Fitting a minibinder to a phosphate-binding protein

How can a small protein grip a surface where greasy valines lie among charged side chains and exposed backbone? It must cover the nonpolar patches while compensating the polar groups for the water they lose. The target here is a phosphate ABC transporter substrate-binding protein from Gammaproteobacteria.

Target sequence: MMLAKPLRVLGIVGALMAGTADAQVVTVVAADSPIDTLSRREVANIFLGKARQFPDGRPAQPIDLPETSAQRSAYYLAISDKHPADLKAYWSKMIFTGRGQPPPVVDDAEAMKNTLARQPNAIGYIDDAALDARVKVVVVR

Starting binder, 65 residues: MALTLADSEEGDRALRRFLREQRRLRRRHRRNPDRGSAAAAARFRRDFRRLYRRFRRELRRLAAQ

The predicted pose of the binder on its target:
Amino acid sequence: MMLAKPLRVLGIVGALMAGTADAQVVTVVAADSPIDTLSRREVANIFLGKARQFPDGRPAQPIDLPETSAQRSAYYLAISDKHPADLKAYWSKMIFTGRGQPPPVVDDAEAMKNTLARQPNAIGYIDDAALDARVKVVVVR
Amino acid sequence: MALTLADSEEGDRALRRFLREQRRLRRRHRRNPDRGSAAAAARFRRDFRRLYRRFRRELRRLAAQ
């Protein structure tokens, strides 16, 4: 039995709580987009290729982060209850049956923000720590 | 369900407040003649992230009731 009464102390801080950041993935569109809110079903339908338009009839172009992105995994779980394996299986079926293709992929939050600034009909997601003037938050309700 | 808004009167008020505040923040930034500067960009990022996180905390508080 090890009874570590270290100490310290300290006031000294280790990197003890590195994993405690409260990161949240937020749905975003171009800064000048008229879209303010979407339902969870509307967002899921867009990202899963079931809808090609926002509810107002404007084209909707979903943009993804890479398959290895923790933000992508968290986002699809939140909007559709799909874990990465479920999502991969879903798109494999859609591609095989000729019913659609997954969204185009960009490398990271910076590329996402640049893509949204360039493509007024695009919709994506980033960590809320990455929010800046290039994007507008869409509230999912 | 951190990405979704609970369907309630209080949730609707929080949503309307957030949308109003986002519009005001963006309008203030657009009207700033210095908006291209690094300092203005940093202020906007800070204020925007703060606004969103306040909204999230309110939603979490309402969901816990």

All structures and binding effects here are inferred by computation, not observed in experiments. The binder meets the target with two helices, and each mutant alters the best binder so far, called the working design.

Is arginine in place of Gln22 predicted to be enhancing, neutral or detrimental for affinity? Severely detrimental. The glutamine, on the first helix, rests against target Lys136 and hydrogen bonds to the backbone of target Val137. With arginine, the binder cannot be placed reliably. A longer, positive side chain may miss that bond and repel the lysine.

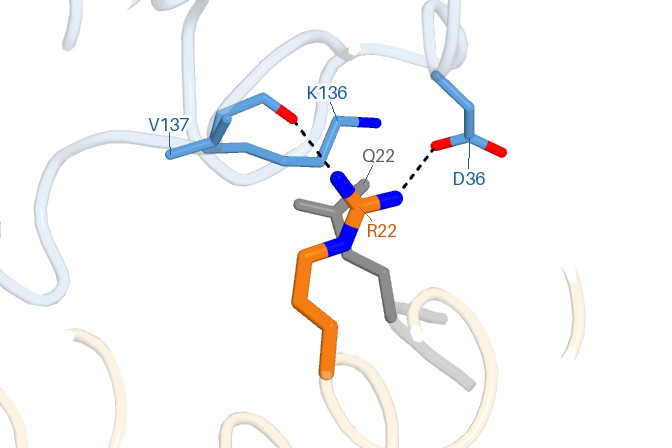
Arginine in place of Gln22 near target Lys136 and Val137, with the old side chain gray, the new one orange and target residues blue. Each close-up shows one of several predicted models, with close polar atoms joined by dashes; the text follows the consensus of the predictions, so the two can differ.

Would you expect glutamine in place of Arg56, with tyrosine in place of Arg60, to loosen the binder's hold? Yes, the modelled hold loosens. Both second-helix arginines form salt bridges with target Asp22, and Arg56 also pairs with target Asp128. In the shifted complex, the glutamine hydrogen bonds to target Gln24 and the tyrosine grazes target Met17, probably a poor exchange for the charge pairs.

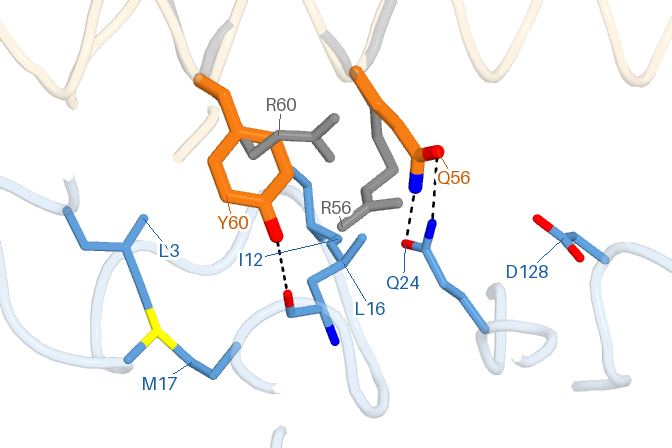
Glutamine and tyrosine in place of Arg56 and Arg60, with target Met17, Gln24 and Asp128.

With glutamine in place of Ala41, is predicted binding stronger or weaker? Stronger. This second-helix alanine has no lasting partner, while glutamine just brushes target Ala133. The binder shifts, and its Arg49 leaves target Ala130. These small changes do not explain the gain, but Gln41 joins the working design.

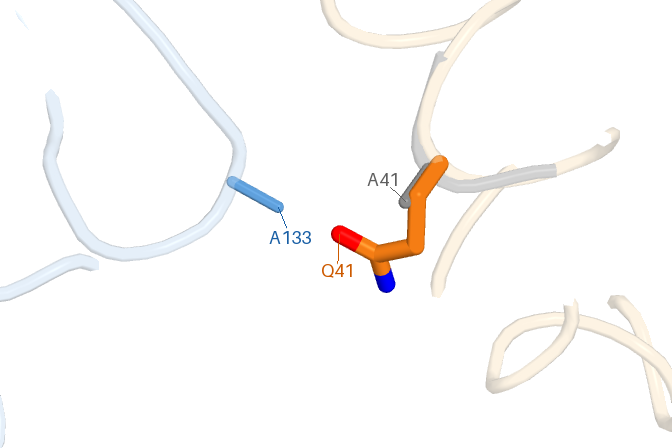
Glutamine in place of Ala41, with target Ala133.

Does asparagine in place of Leu19, with histidine in place of Arg53, make the binder stickier? No, it is predicted to be far less sticky. On the first helix, asparagine keeps leucine's contact with target Asp36 and adds a hydrogen bond to target Thr37. On the second, a salt bridge to target Asp128 dwindles to a faint touch. Lost charge pairing or lost nonpolar bulk could outweigh the new bond.

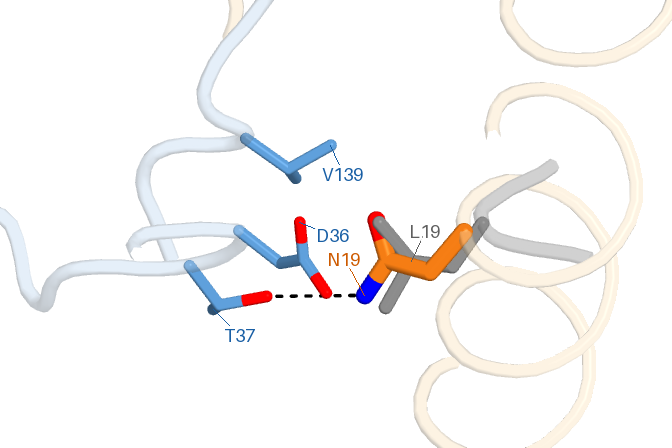
Asparagine in place of Leu19, with target Asp36, Thr37 and Val139.

Does methionine in place of Phe18, with lysine in place of Gln22, give a stronger binder than the working design or a weaker one? A much weaker one is predicted, with no dependable bound arrangement. The original ring covers target Val137 and Val139, which flexible methionine may do less well. Lysine again brings positive charge to a position facing target Lys136, so either substitution could be responsible.

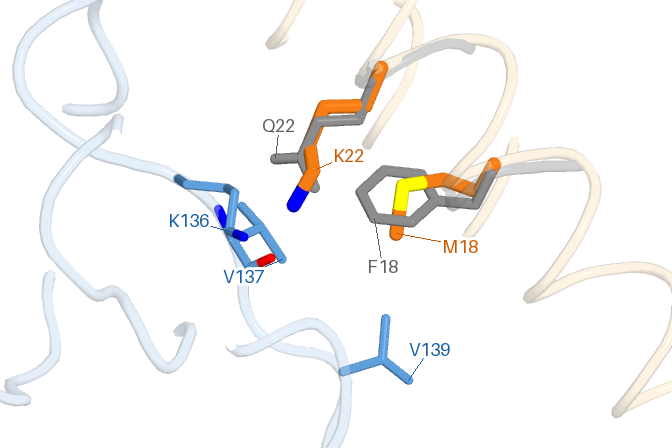
Methionine and lysine in place of Phe18 and Gln22, overlaid on the earlier pose beside target Lys136, Val137 and Val139.

How would you classify aspartate in place of Ala6, with tryptophan in place of Arg49: enhancing, neutral or detrimental? Highly detrimental to computed affinity. Binder loop position 6 loses a marginal contact with target Arg141. On the second helix, arginine hydrogen bonds to the backbone of target Ala129 and Leu131, whereas tryptophan lies against target Asp128. Its bulk seems not to replace those bonds, though the aspartate may also contribute.

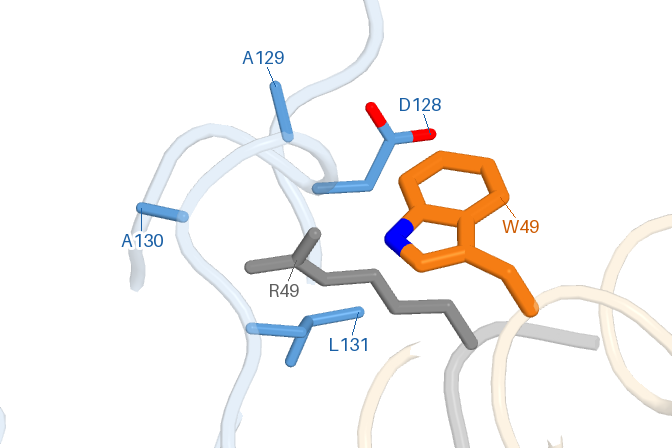
Tryptophan in place of Arg49, with target Asp128, Ala129 and Leu131.

Should histidine in place of Gln41, with glutamine in place of Arg45, loosen the hold? Yes, it is predicted to loosen. Histidine gives up the light touch on target Ala133. A helical turn along, the new glutamine keeps arginine's contact with target Asp132 and adds hydrogen bonds to the backbone of target Ala129 and Leu131. Losing Gln41, or the positive charge beside the aspartate, may cost more than these bonds return.

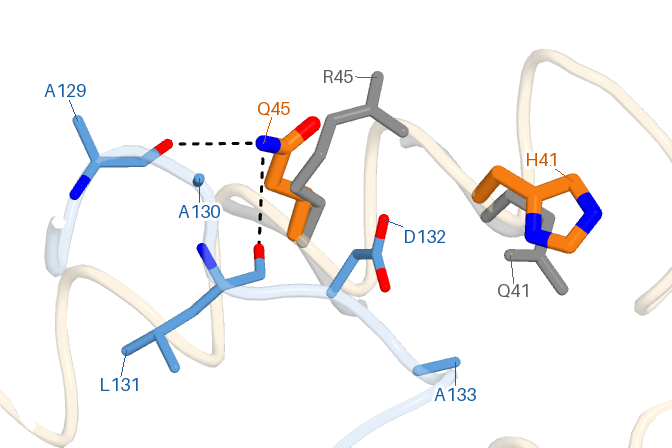
Histidine and glutamine in place of Gln41 and Arg45, with target Ala129 through Ala133.

Which word fits binding with arginine in place of Tyr52, stronger or weaker? Weaker, by a wide predicted margin. This second-helix tyrosine nestles among target Val26, Asp128, Leu131 and Val137, and the mutant has no convincing placement. The largely nonpolar patch probably suits an aromatic ring better than a charge that must shed water.

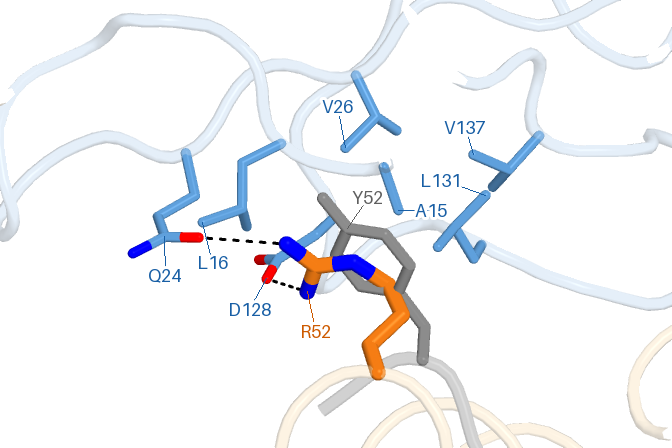
Arginine in place of Tyr52, with target Val26, Asp128, Leu131 and Val137.

Does valine in place of Ala2 make the binder stickier? No, it is modelled as about equally sticky. The alanine, in the opening loop, has no regular partner, while valine reaches target Tyr75, Ala78, Ile79 and Val140 in a shifted complex. Pinning down a flexible end may cancel the benefit of this packing. The working design keeps alanine.

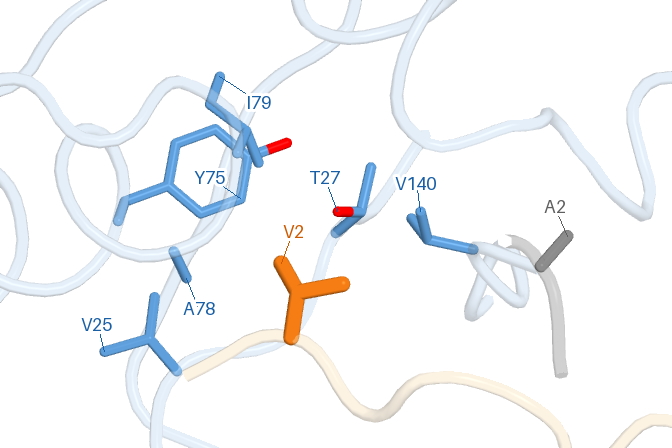
Valine in place of Ala2, with target Tyr75, Ala78, Ile79 and Val140.

Is the mutant with phenylalanine in place of Tyr52 and threonine in place of Arg56 a stronger binder or a weaker one? A weaker one, by prediction. The ring keeps most of its neighbours but trades target Leu131 for Ile12. Threonine also meets target Ile12, giving up arginine's hydrogen bond to target Gln24 and salt bridge to target Asp128. Both mutants replacing Arg56 suffer, suggesting that its polar contacts help, though neither isolates it.

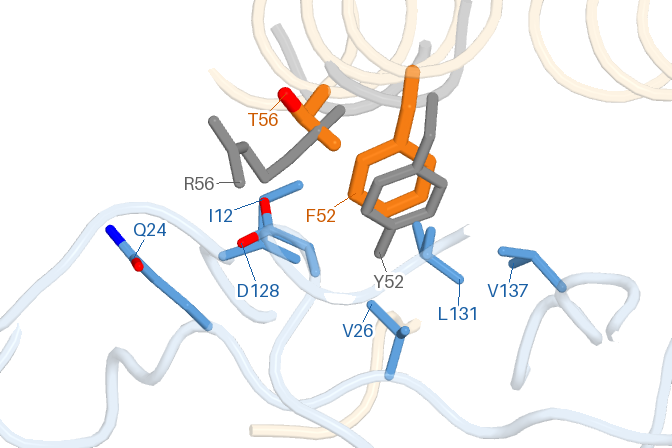
Phenylalanine and threonine in place of Tyr52 and Arg56, with target Ile12, Gln24, Asp128 and Leu131.

Is serine in place of Met1, with isoleucine in place of Arg26, enhancing, neutral or detrimental? Enhancing for predicted affinity. The binder's tip loses a fleeting contact with target Arg8. On the first helix, arginine touches target Ala31 and hydrogen bonds to the backbone of target Ala133 and Val135. Isoleucine instead leans on target Lys136, as binder Phe48 now does too. Packing along the lysine's hydrocarbon stem may help, but neither substitution can be credited alone. Both enter the working design.

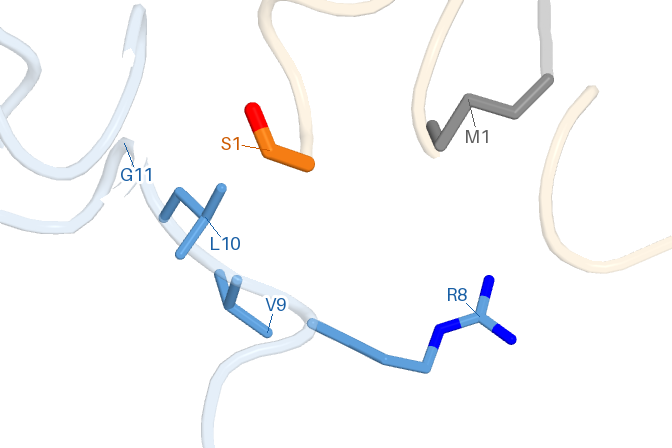
Serine in place of Met1, with target Arg8 through Gly11.

Would tyrosine in place of both Leu5 and Ile26 loosen the hold? Yes, the computed hold loosens greatly. Binder loop position 5 loses its packing against target Arg141. Binder Tyr26 keeps target Lys136, adds target Ala31 and Ala133, and hydrogen bonds to the backbone of target Val135. However, the binder shifts and its Gln22 stops packing against target Val137, so the losses may outweigh these gains.

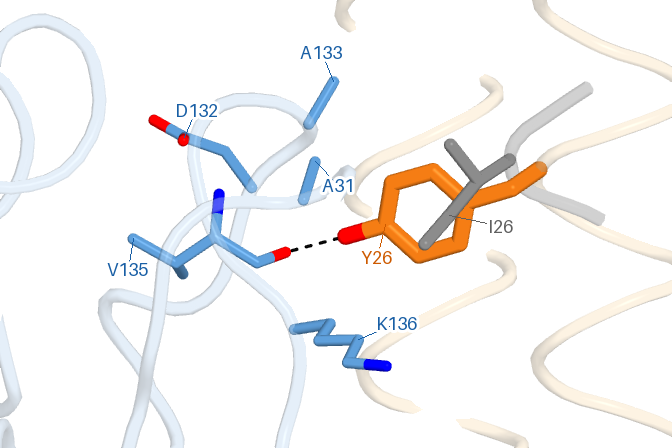
Tyrosine in place of Ile26, with target Ala31, Ala133, Val135 and Lys136.

Is binding stronger or weaker with leucine in place of Arg23? Neither, as it is predicted to be about equal. The first-helix arginine forms a salt bridge with target Asp36, and leucine finds no stable partner. That bridge may scarcely repay the cost of displacing water. The working design retains arginine.

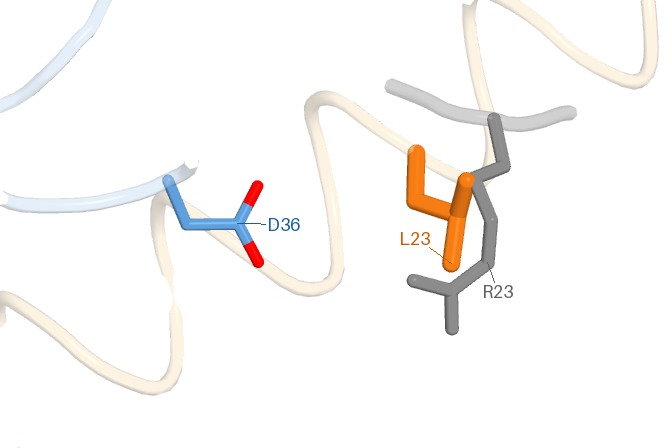
Leucine in place of Arg23, with target Asp36.

Does isoleucine in place of Phe44 make the binder stickier? No, it is modelled as less sticky. The second-helix ring spans target Asp132 and Ala133, but isoleucine reaches only the alanine. As the binder shifts, its Phe48 leaves target Lys136 and Val137 for Ala133. The flat ring may therefore help seat its neighbour.

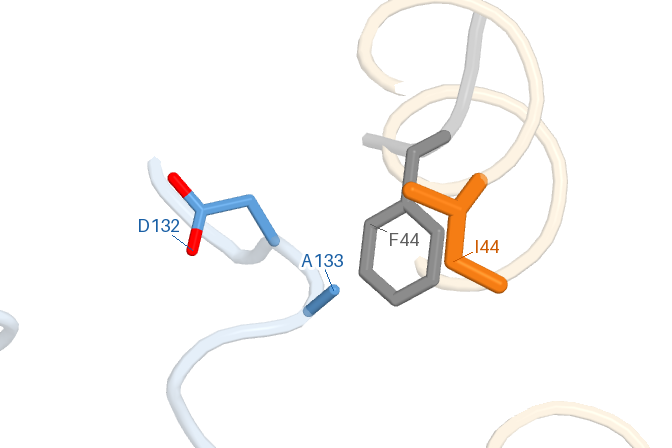
Isoleucine in place of Phe44, with target Asp132 and Ala133.

Does valine in place of Ile26, with lysine in place of Phe48, give a stronger binder or a weaker one? A far weaker one is expected, and no trustworthy complex emerges. The second-helix phenylalanine covers target Leu131, Asp132, Lys136 and Val137. Putting a charge on that partly greasy surface is a plausible cause, although valine also shortens a side chain facing target Lys136.

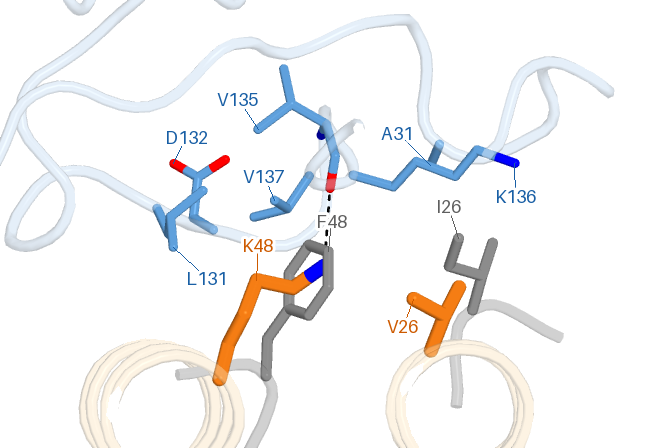
Valine and lysine in place of Ile26 and Phe48, with target Leu131, Lys136 and Val137.

Would you class asparagine in place of Leu5, with leucine in place of Phe18, as enhancing, neutral or detrimental? Strongly detrimental to predicted affinity. Binder Leu5 lies against target Arg141, and binder Phe18 against target Val137 and Val139. The mutant's position is too uncertain to assign contacts. Reduced nonpolar surface at either position may be to blame.

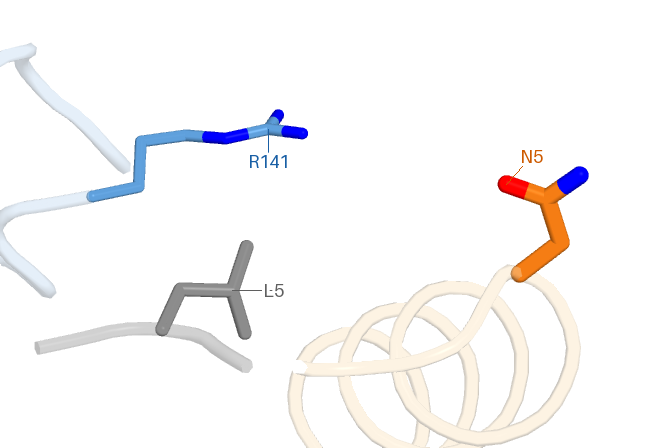
Asparagine in place of Leu5, overlaid on the earlier pose beside target Arg141.

Would you expect valine in place of Leu15 to loosen the hold? No, the predicted hold tightens. The first-helix leucine touches target Thr37 and Val139, while valine keeps only the latter. The binder shifts, and its Arg56 loses contact with target Asp22. The contacts do not account for the gain, though a smaller side chain might let the helix settle better. Valine is carried forward.

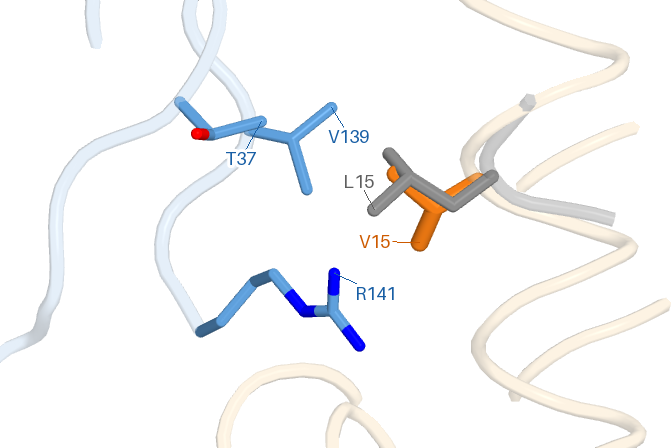
Valine in place of Leu15, with target Thr37, Val139 and Arg141.

The best design overall has serine in place of Met1, valine in place of Leu15, isoleucine in place of Arg26 and glutamine in place of Ala41. It is predicted to bind far better than the starting design, with a confidently modelled interface.

Final sequence: SALTLADSEEGDRAVRRFLREQRRLIRRHRRNPDRGSAAAQARFRRDFRRLYRRFRRELRRLAAQ

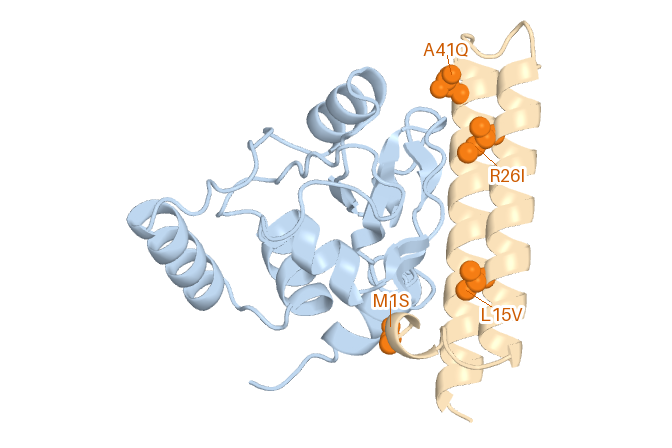
The final complex, with the target pale blue, the binder pale orange and side chains that differ from the start as orange spheres.

The predictions favor an aromatic core, with binder Phe18, Phe48 and Tyr52 covering target Val26, Leu131, Val137 and Val139, and binder Phe44 lying across target Asp132 and Ala133. They also favor neutral Gln22 on the binder, bonded to the backbone of target Val137. Single substitutions support binder positions 22, 44 and 52, while the evidence for 18 and 48 comes from paired changes, as does that for the second-helix arginines facing the target's aspartates and backbone.

Around this core, the predictions favor a binder with compact valine at 15, glutamine at 41, and isoleucine at 26 together with serine at 1. They argue against placing positive charge at 22, replacing the core rings with charged or aliphatic side chains, and giving up second-helix arginines merely to gain a new contact.